# Reading a nanobody interface with a NifU domain

The starting design is a 113-residue nanobody set against a nitrogen-fixing NifU domain protein from Geobacteraceae.

Target: MAELFSTKIWDHARNPRNRGFLKDADVLVQAGDPDKGDALLYLLKIEAEQVLDARFLARGSATAVAASSVATELAIGKSLDEVLAIRHGAIAAALGGLPEDKMHCCQMAVSALHAAVQQYRGTAEEADTRLATGLGARG

Starting binder: EVQLVESGGGVVQPGGSLRLSCVASRITVSTLSIAWYRQTPGNQRDWLATILVVFDDVYADSVKGRFTVSRDNAKNTVYLQMNSLRPEDTALYYCRDMNNGYWGQGTLVTVSS

Predicted complex (target, then binder):
Amino acid sequence: MAELFSTKIWDHARNPRNRGFLKDADVLVQAGDPDKGDALLYLLKIEAEQVLDARFLARGSATAVAASSVATELAIGKSLDEVLAIRHGAIAAALGGLPEDKMHCCQMAVSALHAAVQQYRGTAEEADTRLATGLGARG
Amino acid sequence: EVQLVESGGGVVQPGGSLRLSCVASRITVSTLSIAWYRQTPGNQRDWLATILVVFDDVYADSVKGRFTVSRDNAKNTVYLQMNSLRPEDTALYYCRDMNNGYWGQGTLVTVSS
Repeated sequence: MAELFSTKIWDHARNPRNRGFLKDADVLVQAGDPDKGDALLYLLKIEAEQVLDARFLARGSATAVAASSVATELAIGKSLDEVLAIRHGAIAAALGGLPEDKMHCCQMAVSALHAAVQQYRGTAEEADTRLATGLGARG
Repeated sequence: EVQLVESGGGVVQPGGSLRLSCVASRITVSTLSIAWYRQTPGNQRDWLATILVVFDDVYADSVKGRFTVSRDNAKNTVYLQMNSLRPEDTALYYCRDMNNGYWGQGTLVTVSS
């Protein structure tokens, strides 16, 4: 009953890179499709507008784990703008392709990375606004 | 506006226990990952523990076995149960909404004989 997955999918599913909790994370994004049973958590450490470290936790399908493994590899060392430029096709290509009915795992991984960057920038923008308007914070 | 409010801090003797509360308003804690941190003067905030939604809770080695996180969704509250307290646990304790980046204002715990 094995799926016809590439050896790269099986490698990343059985030996996921960057799986684990990241205690010093700056941002944490939950992702997954509860109807399909996948639950994912992405954690990013960001310094100077670059992803210093990325980790994930997962309970779900082999393809969800594999996509997350690749997604964290692609994100580490990138600027936040470079992370926003990552497309799900890059994850799929790194995995040697996926069946069409599994492509949503790559889409979910990219969406989670993009959401993490957007969430980080929203928090940083709020902090900068408070500093910039410190005299006007008498509300 | 979203707020997190810590309470339950105080003065306790070494070996004692305290339970800290983190009450949220205008955001539902049942869907959030909430972390506890502490800070001593002149130092950065230290991560202690995180309660996760669908994954096992995680603890810093320095507090594992002594501290426990829990949530009460009916009260929209996350707790930090601190047992076997030591003088080095003296700090200002904060909760943080890890999903949205909000911080509480802190509650002071002093452990002294």

Nothing here was made or assayed; structures and binding effects alike are computed. Numbering is sequential along each chain, not by an antibody scheme, and every replacement is in the binder.

The binder's CDR2 loop lies across the target's strands, with F55 against target A39, L40, L41, L57, A58 and R59. Binder W47, T50, L52 and V58 gather around target F21. In CDR3, M98 rests on target L28, and N99 hydrogen-bonds to target Q119. This design is the first lead, and each mutant is built from and compared with the current lead.

## CDR2 and the target's strands

Q: What do F55Y and N99D do to the starting design?

A: Mutant 1 ranks far worse and has no reliable pose. Tyrosine brings a hydroxyl to the largely nonpolar patch that holds F55, while aspartate adds charge where N99 meets target Q119. Either could be responsible.

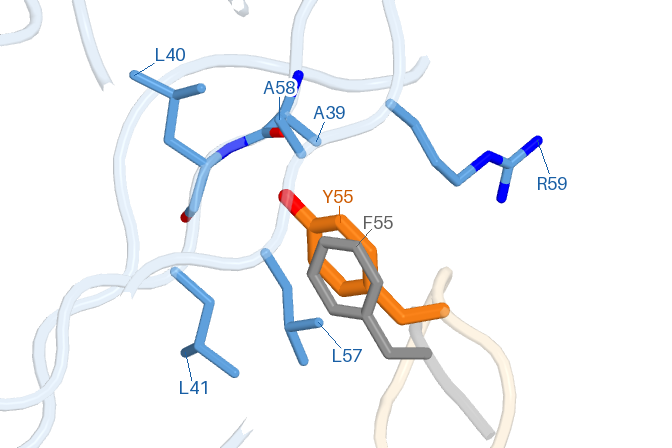
F55Y beside target A39, L41 and L57, with the old side chain gray, the new one orange and target residues blue. Each close-up shows one of several predicted models, with close polar atoms joined by dashes; the description keeps to bonds found in a majority of the models.

Q: How does S33G with L52F compare?

A: Mutant 2 ranks worse, with its placement uncertain. Glycine removes the side chain touching target L28, and phenylalanine may crowd the space that leucine fills between target F21 and L41.

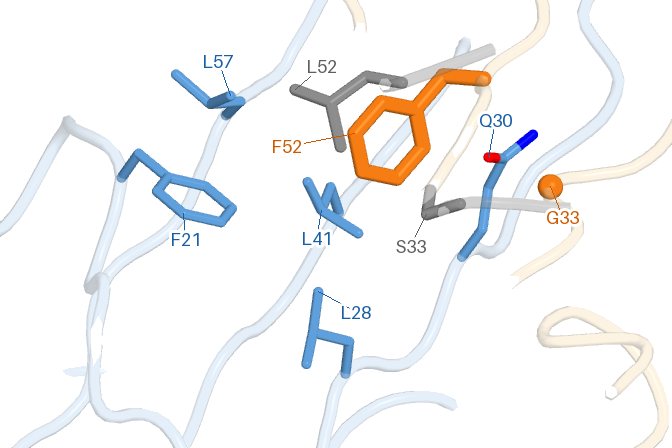
L52F and S33G with target F21, L28 and L41.

Q: What follows from F55T and V58F?

A: The pair is predicted to be very damaging, and mutant 3 finds no dependable pose. Threonine probably cannot cover the patch beneath F55, though the added bulk beside target F21 may also matter.

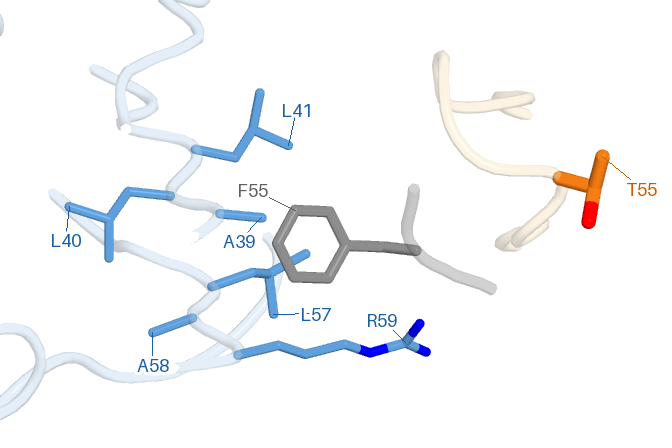
F55T, overlaid on the earlier pose, with target A39, L41 and L57.

## CDR3 and the target's helix

Q: What happens with N100I and G101R?

A: The modelled interaction gets much stronger, and mutant 4 becomes the current lead. Where glycine had no lasting contact, R101 lies along target Y120, T123 and A124 and hydrogen-bonds to the Y120 backbone. Arginine suits this surface, offering a long stem for packing and a tip that donates hydrogen bonds. I100 has no consistent partner, the pose shifts, and N99 loses its bond to target Q119. R101 looks the likelier contributor, but is not isolated.

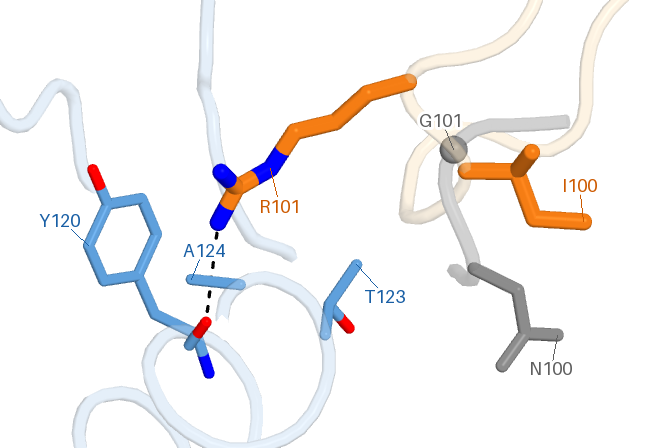
G101R and N100I with target Y120, T123 and A124, the old binder overlaid on the new pose.

Q: How do V58H and N99Q fare?

A: Mutant 5 ranks worse. Histidine keeps valine's contact with target F21. Glutamine still touches target Q119 but lacks the bond that N99 now makes to the target L28 backbone. The binder also moves, taking R101 out of its packing against target Y120, and these losses may explain the drop.

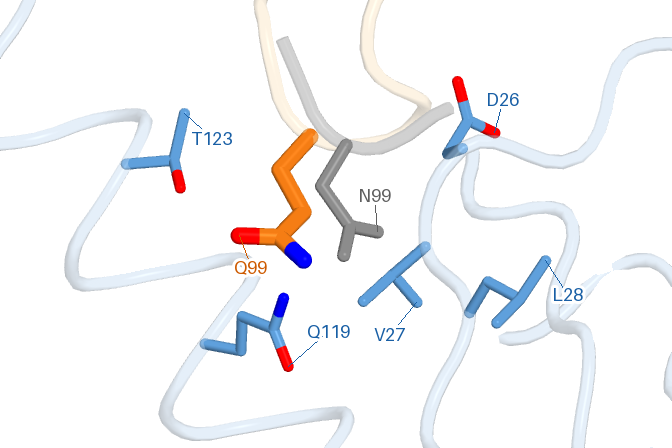
N99Q with target V27, L28 and Q119.

Q: What about V54S with M98K?

A: The modelled interaction weakens in mutant 6. Serine preserves the contact with target P34 and the backbone bond to target R59. Lysine stays on target L28 and adds a bond to the target K23 backbone, while binder V53 gains one to target Q30. The contacts do not explain the decline.

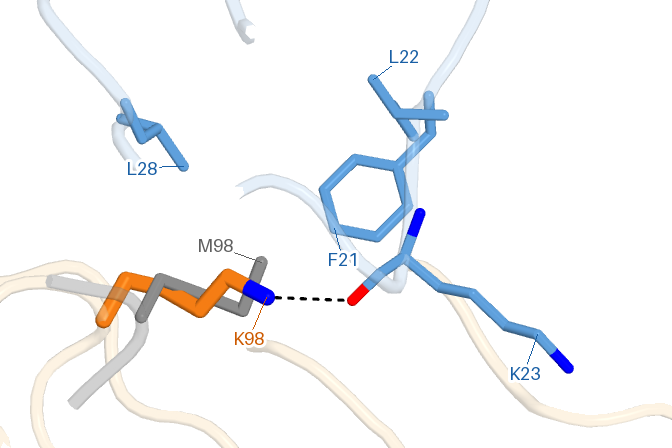
M98K with target F21, K23 and L28.

Q: Where do N99Q and R101G leave the design?

A: Mutant 7 ranks far worse. The pose shifts, Q99 loses asparagine's bond to target L28, and G101 only grazes target T123. Mutant 5 shares N99Q and falls less, which suggests that arginine's hold on the helix matters.

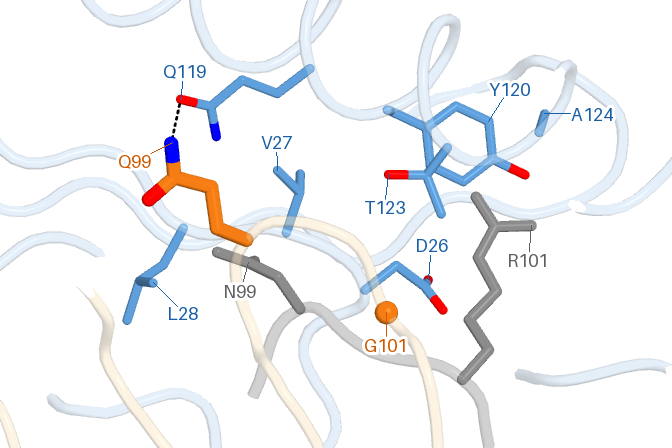
N99Q and R101G with target L28, Q119, Y120 and T123.

## The surface near target P34 and R59

Q: What is the effect of V54T and I100N?

A: They are predicted to be damaging. Mutant 8 sits differently, and T54 merely brushes target Q30 and R59, without valine's P34 contact or backbone bond. N100 skims target Q119 and T123. The looser CDR2 contact is a plausible cause.

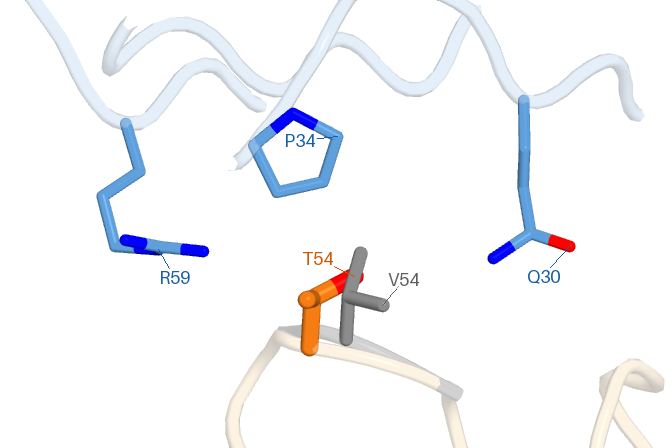
V54T with target Q30, P34 and R59.

Q: And V54S together with F55K?

A: Mutant 9 ranks far worse and cannot be placed reliably. Because mutant 6 holds a pose with S54, suspicion falls on lysine, which puts a positive charge among the target's leucines and next to its R59.

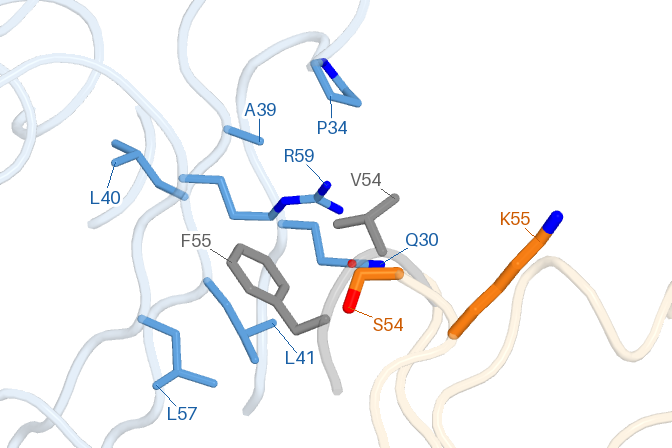
F55K and V54S, overlaid on the earlier pose, with target P34, L41, L57 and R59.

Q: What comes of V54W and N99Q?

A: The combination is predicted to be advantageous, making mutant 10 the current lead. Tryptophan keeps valine's contacts and spreads onto target Q30, A39, L40 and L41, while F55 leaves target L40. In the shifted pose, binder V53 reaches target L41, and binder T31 and R96 bond to target Q30 and D26, respectively. Q99 gives up the bond to target L28 and touches only lightly. Since N99Q also appears in mutants that rank worse, the broad indole ring probably drives the gain.

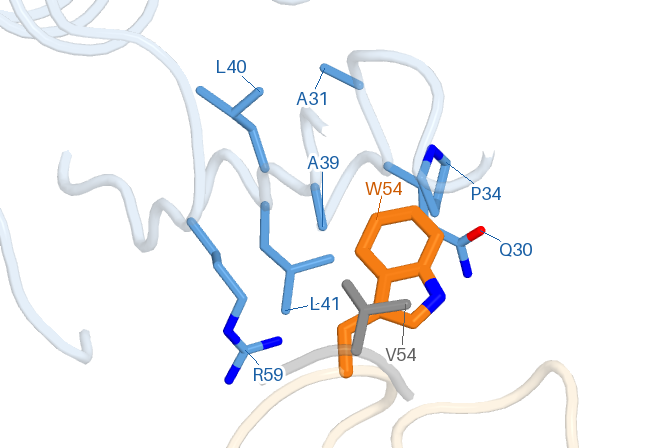
V54W with target Q30, P34, A39, L40 and L41.

## Across the binder's loops

Q: What do R26L and L32E do in CDR1?

A: They are predicted to be tolerated: mutant 11 ranks about level, and the lead stays. Neither position holds the target before or after, which may be why the charge changes matter little. Elsewhere, binder Q99 gains a bond to target Q30, and R101 loses one to target Y120.

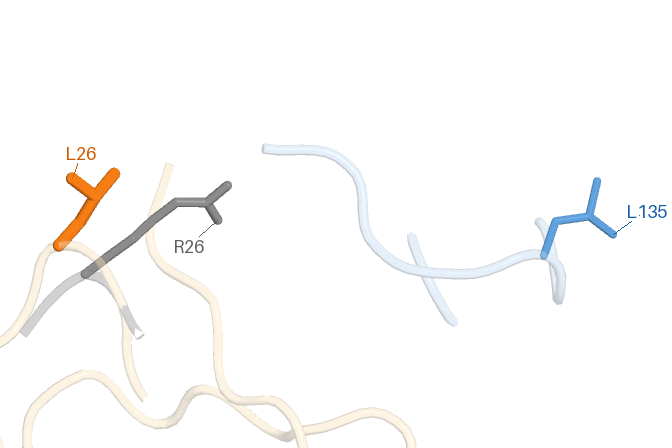
R26L with target L135.

Q: How does the design respond to V58H and I100Y?

A: Mutant 12 ranks better and takes over as the current lead. H58 stays on target F21, and Y100 touches target T123 more lightly than isoleucine did. Binder Y37 now hydrogen-bonds to target D24, and both Y37 and W47 pack against it, although R101 loses its bond to target Y120. The benefit may be indirect, and neither replacement can claim it alone.

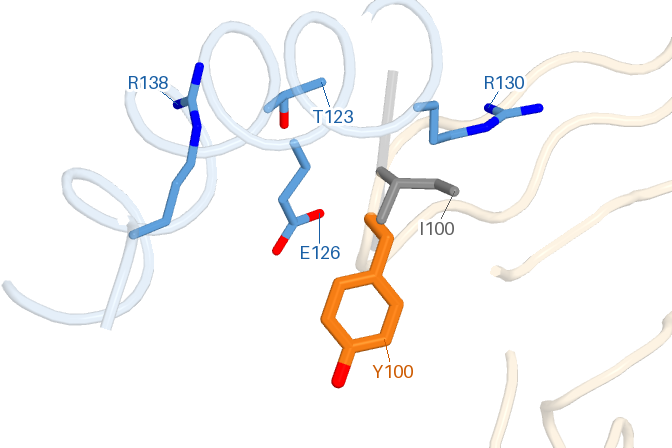
I100Y with target T123, E126 and R130.

Q: What happens with F55I and H58T?

A: The modelled interaction gets much weaker, and mutant 13 has no trustworthy pose. Isoleucine is nonpolar, but its branched shape may not substitute for a flat ring against target A39, L41 and L57. Threonine beside target F21 could share the blame.

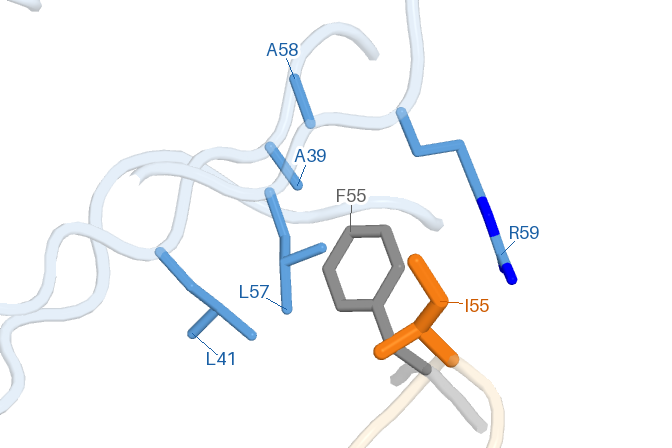
F55I with target A39, L41 and L57.

Q: How do W54V and Y100N compare?

A: Mutant 14 ranks far worse. Valine keeps the backbone bond to target R59 but loses tryptophan's packing, and N100 only grazes the helix. Bonds from binder R96 to target A25 and from Q99 to target Q30 also disappear. This fits a major role for W54, without isolating it.

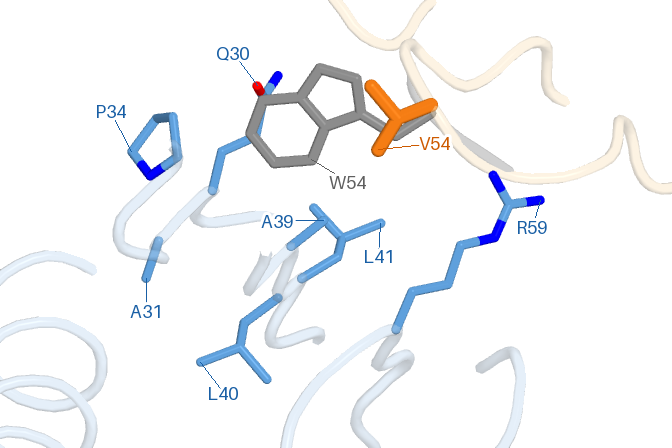
W54V with target Q30, P34, A39 and L41.

## Around target Q30

Q: What changes with V53I and D56E?

A: The ranking hardly moves, so mutant 15 is not carried forward. Isoleucine covers target Q30 and L41 as valine does. D56 began in a salt bridge with target R59, but has no stable partner in the current lead, and neither does the longer glutamate.

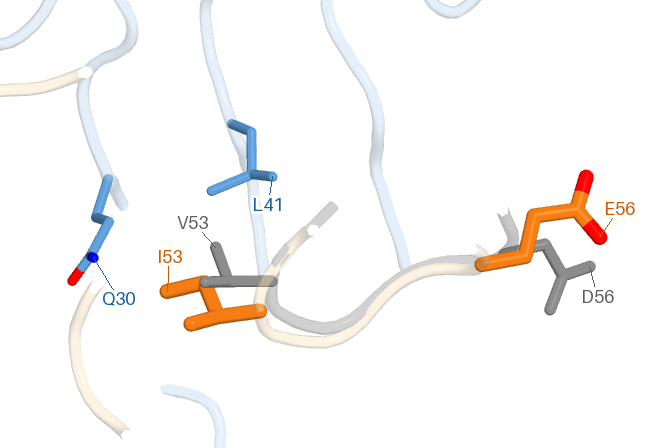
V53I and D56E with target Q30 and L41.

Q: And if V53I comes with T28P?

A: Mutant 16 ranks about the same, leaving the lead in place. I53 again matches valine's contacts, and binder position 28 makes no sustained contact as threonine or proline.

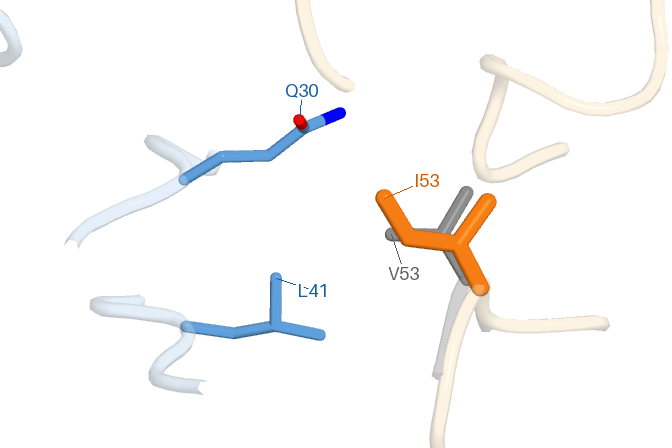
V53I with target Q30 and L41.

Q: What about T28P with T31S?

A: Both are predicted to be tolerated, though mutant 17 does not displace the lead. P28 remains unengaged. Binder position 31 bonds to target Q30 through its backbone, which serine supplies just as threonine does.

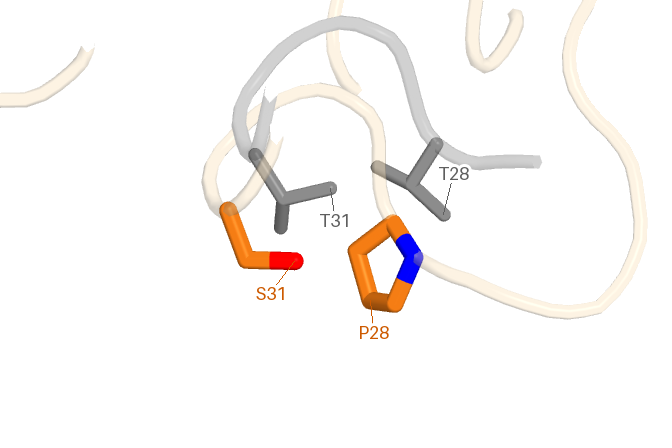
T31S and T28P, with no target residue near enough to be drawn.

Q: How do V53S and Y102L fare?

A: Mutant 18 ranks worse. The small, polar serine loses target L41 and scarcely reaches Q30. Leucine lacks the hydroxyl that could sustain tyrosine's hydrogen bond to target E126. Binder W54 picks up target A31, but R96 loses its bond to target A25. Either replacement could account for the decline.

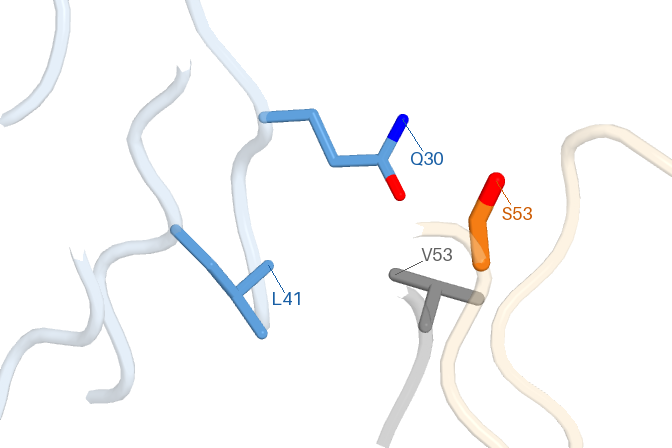
V53S with target Q30 and L41.

## What this target wants

The best design is mutant 12, which has a confidently predicted interface and ranks far better than the start. It carries V54W, V58H, N99Q, N100Y and G101R.

Final binder: EVQLVESGGGVVQPGGSLRLSCVASRITVSTLSIAWYRQTPGNQRDWLATILVWFDDHYADSVKGRFTVSRDNAKNTVYLQMNSLRPEDTALYYCRDMQYRYWGQGTLVTVSS

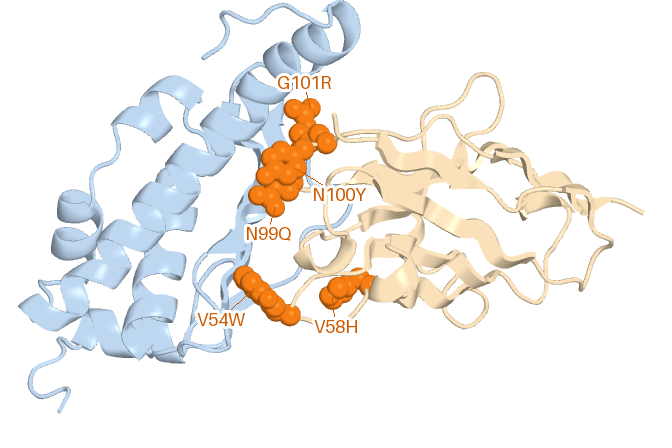
The final complex, with the target pale blue, the binder pale orange and side chains that differ from the start as orange spheres.

Although replacements came in pairs, the predictions consistently favor an aromatic CDR2 tip: binder W54 and F55 over the target surface from P34 through L41 to R59. Beside them, they favor valine or isoleucine at 53 and the retention of L52 near target F21.

In CDR3, the predictions favor R101 along target Y120 and T123, M98 on target L28, and Y102 bonding to target E126. Binder H58 and Y100 are favored as a pair, in a design where framework Y37 and W47 meet target D24.

The tested changes at binder positions 26, 28, 31, 32 and 56 are predicted to matter little. What the predictions discourage is replacing F55, shrinking W54 or R101, or putting a small polar residue at 53.